# Nanobody design against a Paenibacillus VOC family protein

Target, a VOC family protein from Paenibacillus (possibly a single domain): MEFHHIGMAVNNIKQYYNNYLMLFGFNEITPIKILESQKVKIAYAINNQGVKIELIEALDETSPAYNVLRRRNGGLYHLGFTTPELLKDIEMLKQIGFRVVSLGEDVAFLLAPTMELYELVED

Starting nanobody, numbered sequentially along the chain: QVQLQESGGGLVQAGGSLRLSCAASGTISGIDLMGWYRQAPGKERELVAGIIFGVLTTYADSVKSRFTISRDNAKNTVYLQMNSLKPEDTAVYYCAAHRLFFGGPSYWGQGTQVTVSS

Structure prediction before any mutation:
């Protein structure tokens, strides 16, 4: 597994990026994509060291990101990693106390025993 | 501060059902997970079922498809419907509330005994 991104729930992707992340050296942002399965739209803000912040905006109140925004005014949402063997890594993580929260075709969310949300993306 | 009040435990025969309730009161902003842990004698406490950000659910493999967690947003209450109960489900069940990340506080109910007789 390799680190890929920090997921951050925001009210508005462009506003947060332009008002804050550009000031901290995040000079690149990807086009906004809609992820229907998670009920969000996302973009990656990227600095010159290749660090990625996934800016996540809820599509509606059914999104997990909506509740993060409504209850906490946004913020850190999850840590994202890539894996070549998604199902194998899920089974290993379950053996050490991780719990599967959602499982898609090439993406899974897991809850760590220490109460952090992890995303695994199959590459 | 958050206070958690459990109810619904008791004695039931194997194959039976119970419904646990946990009402949360106090300052509930910033709580990301509400759920149920259990601890059997001589065993460590384990997360049985949880609701994350009010919409995502997770279950221990040993209870998947038999237990269902749900919530009532208006009452800040979570429920654990326990069906097809087995003697190995015998434990003290604790309601818990957690903030994810940031080393945030955890809150625990006093626990309710569930005993499943064969």
């Amino acid at each position: 597994m390799e680190f890929h991104h920090i997921g951050m729930a925001v009210n508005n992707i462009k506003q947060y990026y332009n008002n804050y992340l550009m000031l901290f050296g995040f000079n690149e942002i990807t086009p906004i994509k809609i992820l229907e399965s998670q009920k969000v739209k996302i973009a990656y803000a990227i600095n010159n060291q290749g660090v990625k912040i996934e800016l996540i905006e809820a599509l509606d109140e059914t999104s997990p990101a909506y509740n993060v925004l409504r209850r906490r005014n946004g913020g850190l949402y999850h840590l994202g990693f890539t894996t070549p063997e998604l199902l194998k890594d899920i089974e290993m993580l379950k053996q050490i106390g991780f719990r599967v929260v959602s499982l898609g075709e090439d993406v899974a969310f897991l809850l760590a025993p220490t109460m952090e949300l992890y995303e695994l993306v199959e590459d | 501060q958050v206070q958690l009040q459990e109810s619904g435990g008791g004695l039931v025969q194997a194959g039976g059902s119970l419904r646990l309730s946990c009402a949360a009161s106090g300052t509930i902003s910033g709580i990301d997970l509400m759920g149920w842990y259990r601890q059997a004698p001589g065993k460590e406490r384990e997360l049985v079922a949880g609701i994350i950000f009010g919409v995502l659910t997770t279950y221990a493999d040993s209870v998947k498809s038999r237990f269902t967690i749900s919530r009532d947003n208006a009452k800040n209450t979570v429920y654990l419907q326990m069906n097809s109960l087995k003697p190995e489900d015998t434990a003290v069940y604790y309601c818990a509330a957690h903030r994810l990340f940031f080393g945030g506080p955890s809150y625990w109910g006093q626990g309710t005994q569930v005993t499943v007789s064969s």

Every structure and effect on binding described here comes from computational prediction, and none has been measured.

## CDR2 and the CDR3 anchor

The first step is S29H/F53Y/T58V. Binder Ser29 grazes target Arg71, while Phe53 rests on target Pro64, Val68 and Tyr77. Thr58 touches target Val101 and hydrogen-bonds to the Val100 backbone. The predicted effect is positive, and this variant becomes the baseline. Tyr53 adds contact with target Leu117 and a hydrogen bond to the Tyr77 backbone, a plausible source of the gain. Val58 trades its hydrogen bond for packing against target Arg99.

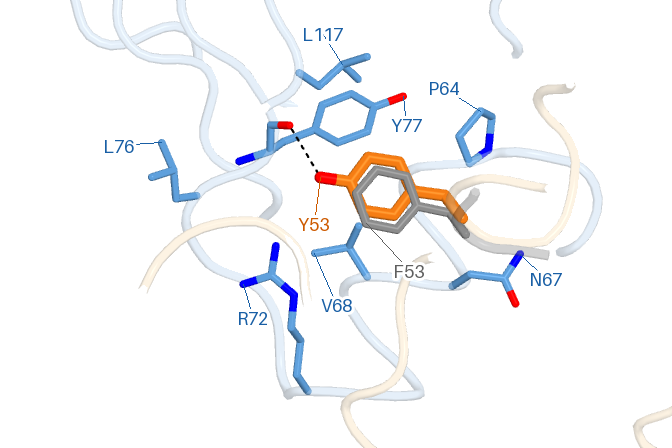
F53Y, with the old side chain gray, the new one orange, and target residues including Tyr77 and Leu117 blue. Dashes in these pictures mark polar contacts in a single prediction; the text goes by what most predictions agree on, which may be fewer bonds.

Next comes R99T/F101L. Binder Arg99 lies near the similarly charged target Arg72. Phe101 nestles among target Leu76, Tyr77, His78, Leu79, Glu116 and Leu117, pairing backbones with Met115. The variant ranks far lower and has no reliable placement. Leucine probably cannot fill the ring's space.

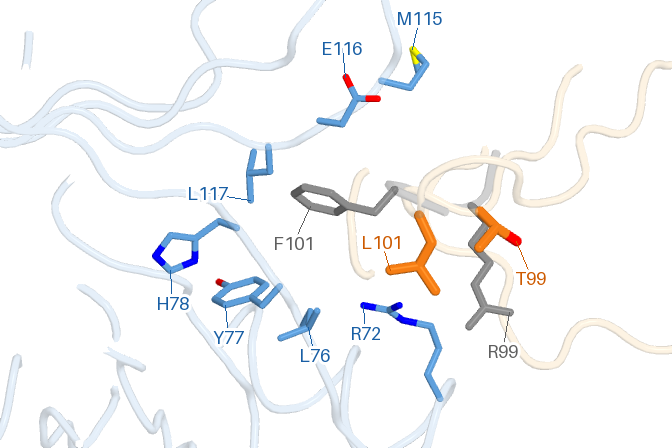
R99T/F101L near target Arg72, Tyr77 and His78.

G30R/I52F changes a glycine skimming target Arg71 and Arg72, and an isoleucine against target Val101 and Leu111. The pair is predicted to be very harmful, leaving the binding mode uncertain. Charge repulsion or crowding could be responsible.

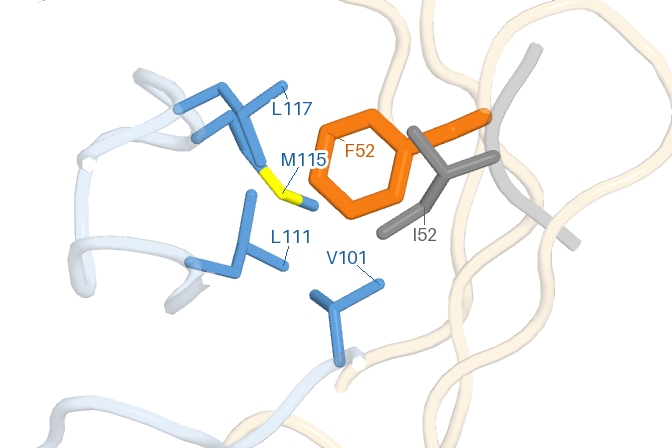
I52F beside target Val101 and Leu111.

In H29S/G30N/V55D, binder His29 and Gly30 start in light contact with target Arg71, and Val55 leans on target Pro64. The result is far inferior by the score, with no dependable pose. Placing a charge against proline's nonpolar ring may be costly.

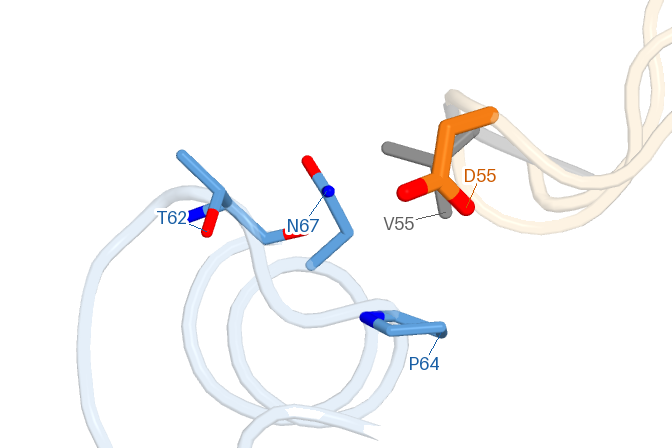
V55D laid onto the earlier design's pose, near target Pro64 and Asn67.

H29D/Y53F/R99E removes the hydroxyl bonded to target Tyr77 and makes acids of binder residues near target Arg71 and Arg72. It ranks lower. Neither acid forms a salt bridge, and Phe53 lacks the Tyr77 bond and Leu117 contact, which likely contributes.

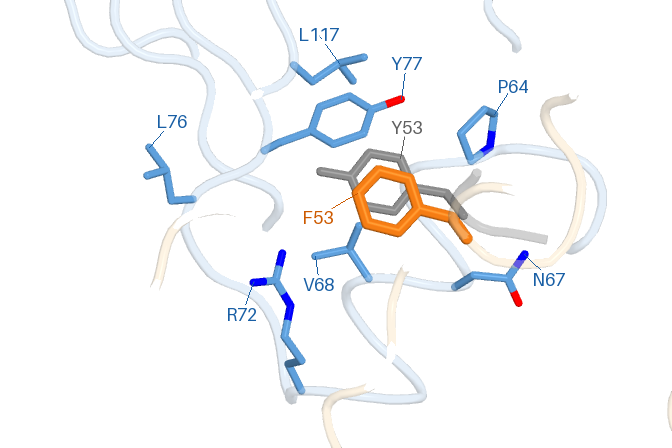
Y53F among target Val68, Tyr77 and Leu117.

## Around target Leu111, Met115 and Asn67

I28L/V58A/L100N alters binder Ile28, which brushes target Arg71; Val58, on target Arg99 and Val101; and Leu100, on target Leu111 and Met115. The step is predicted to be harmless but no improvement, so the baseline stays. The nanobody shifts: Asn100 has no stable partner and Tyr53 loses contacts, while Ala58 reaches target Leu111. New bonds, including a salt bridge from binder Asp32 to target Arg71, may compensate.

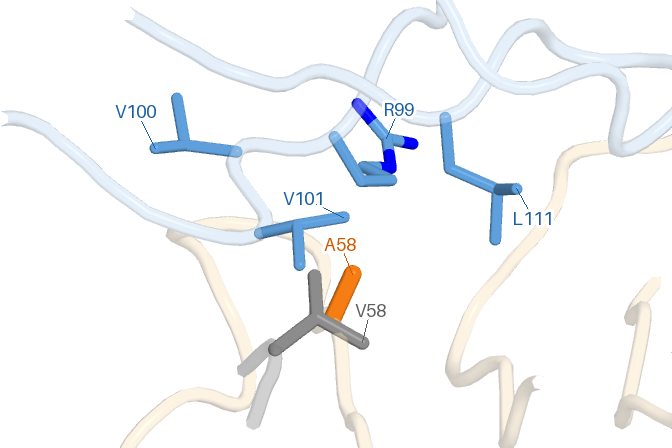
V58A beside target Arg99, Val101 and Leu111.

D32W/L100I replaces the aspartate salt-bridged to target Arg72 and the leucine on target Leu111 and Met115. The predicted effect is strongly negative. No trustworthy complex emerges, and the lost charge pair is a likely factor.

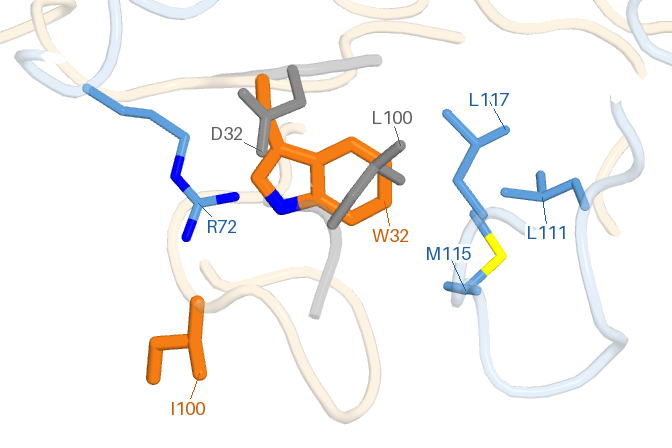
D32W/L100I near target Arg72, Leu111 and Met115.

G54W/F101D changes binder Gly54, just touching target Asn67, and the ring lodged against target Tyr77 and His78. This variant ranks far lower and cannot be placed reliably. A small, charged aspartate is presumably a poor substitute in that largely nonpolar pocket.

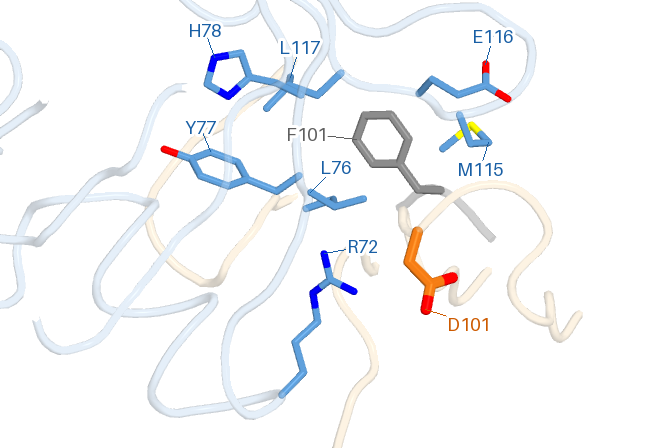
F101D among target Tyr77, His78 and Leu117.

With T57S/L100F, the residues replaced are Thr57, at the edge of target Val101, and Leu100, on target Leu111 and Met115. By the score it is far inferior. The pose is unresolved, though phenylalanine may be too bulky here.

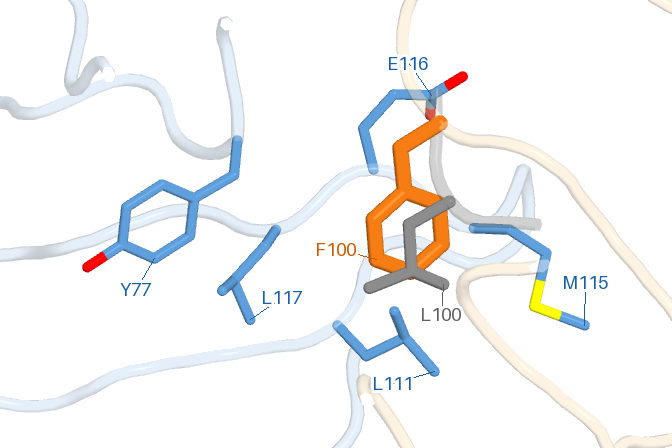
L100F beside target Leu111 and Met115.

Y53F/F101Y swaps the two binder aromatics that touch target Tyr77. The predicted effect is negative. Tyr101 hydrogen-bonds to the backbones of target Leu79 and Leu117, but it and binder Phe102 lose target Leu76. Phe53 keeps only target Val68 and Tyr77 as packing partners. These losses seem to outweigh the new bonds.

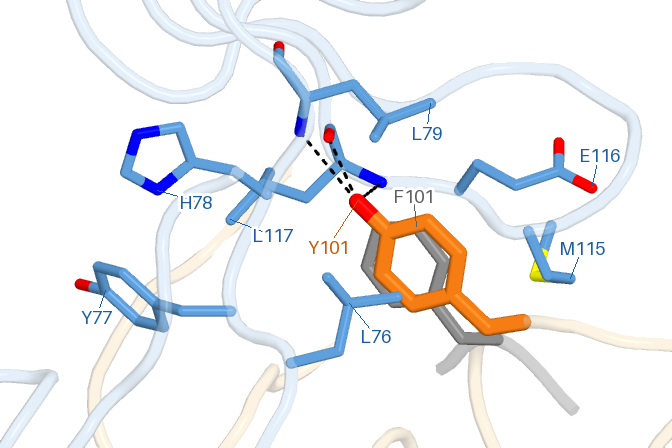
F101Y with target Leu76, Leu79 and Leu117.

G54V/Y59G involves two marginal contacts, binder Gly54 with target Asn67 and Tyr59 with target Arg99. It is expected to reduce affinity sharply, and no convincing pose appears. Such light contacts do not explain this; the shape of CDR2 may be disturbed.

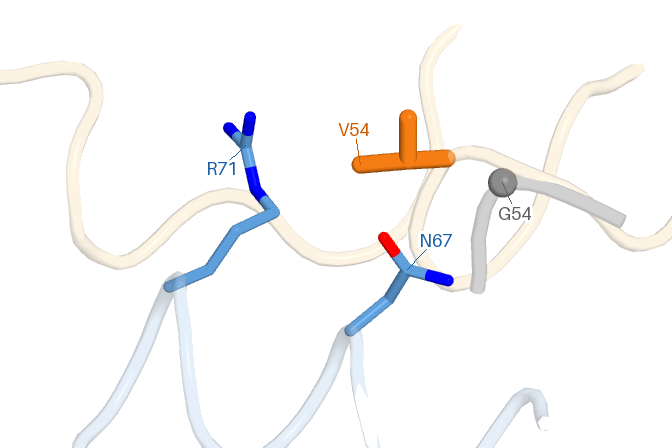
G54V near target Asn67 and Arg71.

D32M/L100I revisits the bridge to target Arg72 and the packing on target Leu111 and Met115. It ranks far lower, without a settled placement. Losing the acid may again matter, but both Asp32 variants carry L100I, so the causes cannot be separated.

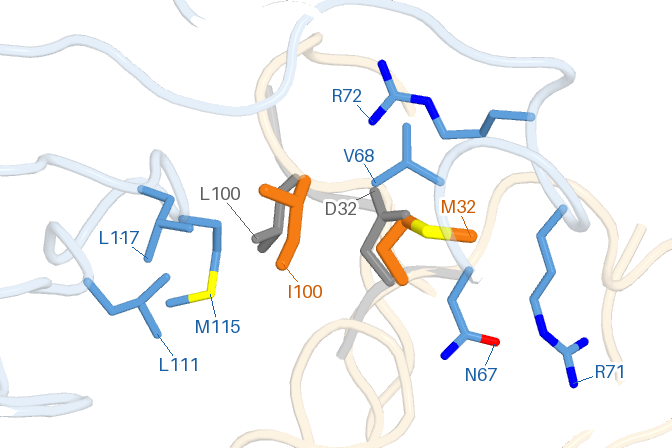
D32M/L100I with target Arg71, Arg72, Leu111 and Met115.

Y53W/L56I/R99T changes the tyrosine bonded to target Tyr77, the leucine on target Pro64 and Val101, and the arginine near target Arg72. The combination is predicted to be very harmful. Trp53 loses target Tyr77 and Leu117, Ile56 only skims target Val101, and neighbouring CDR2 residues lose packing. The new shapes probably unseat the loop.

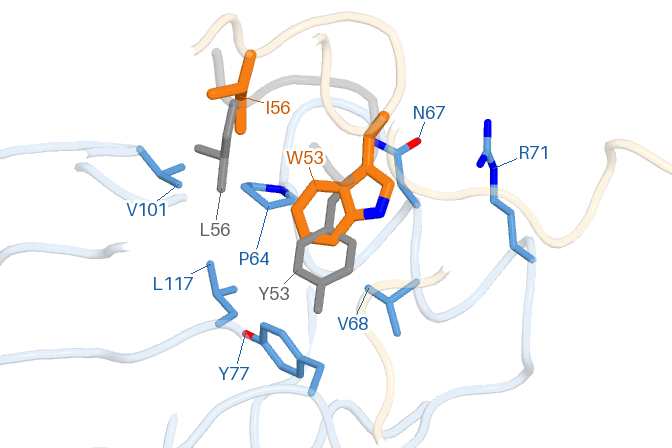
Y53W/L56I near target Pro64, Tyr77 and Val101.

## CDR1 and CDR3

In I31Y/L33F, binder Ile31 initially grazes target Arg71 and Leu33 lies against target Leu111. The variant is superior by the score and becomes the baseline. Tyr31 makes a backbone hydrogen bond to target Arg71, and Phe33 spans target Leu111 and Met115, although binder Leu100 leaves Leu111. Fuller coverage of this nonpolar patch may help, but neither mutation is tested alone.

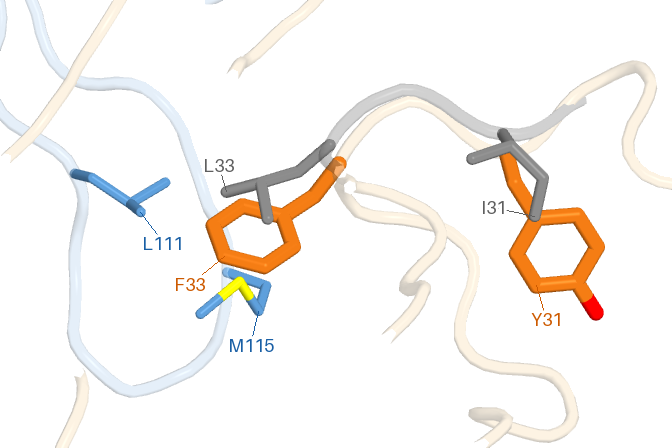
I31Y/L33F with target Leu111 and Met115.

T57S/F101D alters the threonine skirting target Val100 and Val101, and the ring in the pocket by target Tyr77. The predicted effect is strongly negative. Asp101 forms a salt bridge with target Arg72 but gives up the pocket and the Met115 backbone bond, apparently a poor exchange.

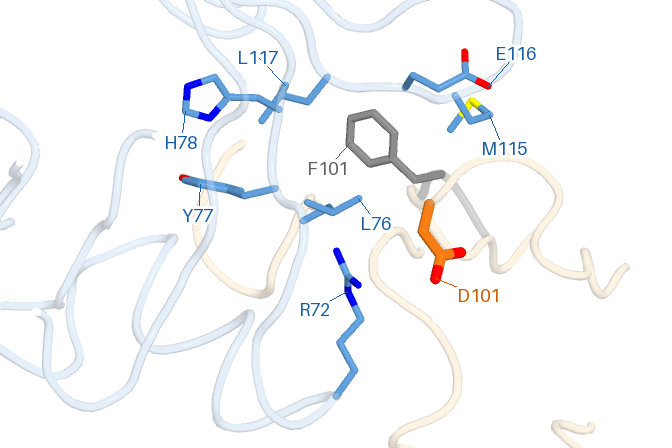
F101D near target Arg72, Tyr77 and Met115.

Y53I/F101W replaces both binder rings that contact target Tyr77 and Leu117. It ranks far below the baseline. Trp101 bonds to the target Tyr77 backbone, but Ile53 loses its hydrogen bonds and neither residue reaches target Leu117. Exact fit seems to matter more than hydrophobicity alone.

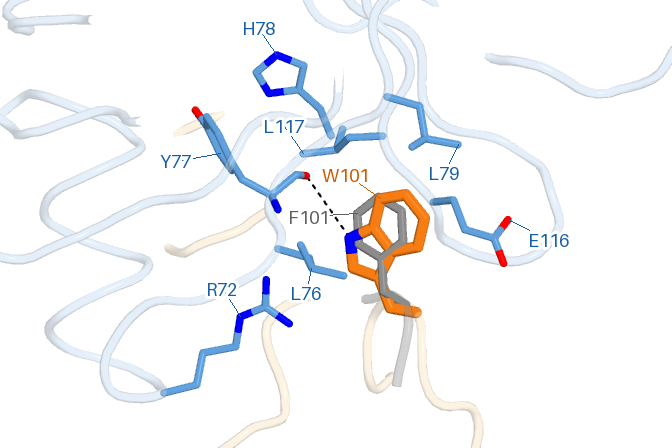
F101W among target Tyr77, His78 and Leu79.

R99P/F102E changes binder Arg99, now lightly touching target Met115, and Phe102, resting on target Arg72 and Leu76. This step is expected to enhance affinity and is carried forward. Pro99 stays peripheral, while Glu102 forms salt bridges with target Arg71 and Arg72, and binder Tyr31 packs against that Arg71. Charge pairing is a likely reason, though proline may also stiffen the loop.

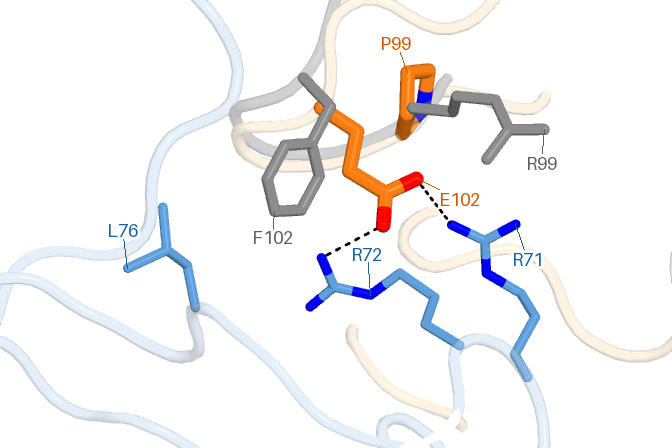
R99P/F102E near target Arg71, Arg72 and Leu76.

## The whole interface

The best design carries S29H/I31Y/L33F/F53Y/T58V/R99P/F102E. It ranks far higher than the start, and its interface is predicted with moderate confidence.

Final nanobody: QVQLQESGGGLVQAGGSLRLSCAASGTIHGYDFMGWYRQAPGKERELVAGIIYGVLTVYADSVKSRFTISRDNAKNTVYLQMNSLKPEDTAVYYCAAHPLFEGGPSYWGQGTQVTVSS

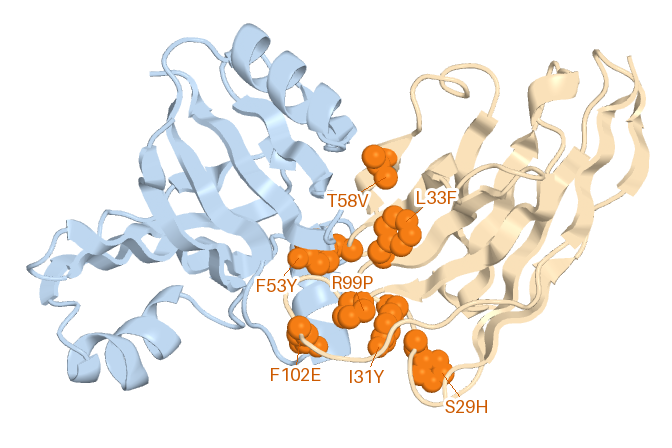
The final complex, with the target pale blue, the binder pale orange, and side chains that differ from the start as orange spheres.

The predictions favor two closely fitted aromatics on the binder. Phe101 fills the pocket between target Leu76 to Leu79 and Met115 to Leu117, and Tyr53 packs beside target Val68 while bonding to the Tyr77 backbone. Around them, nonpolar side chains are preferred: Phe33 and Leu100 over target Leu111 and Met115, and Ile52, Val55, Leu56 and Val58 across target Pro64 and Val101. Acids suit the basic rim, with binder Asp32 and Glu102 facing target Arg71 and Arg72, and framework Asp61 facing target Lys94.

The predictions disfavor variants that replace binder Phe101, Tyr53, Asp32 or Gly54, enlarge Ile52 or Leu100, or put a charge at position 55. Every step combines mutations, so these preferences for individual positions remain inferences.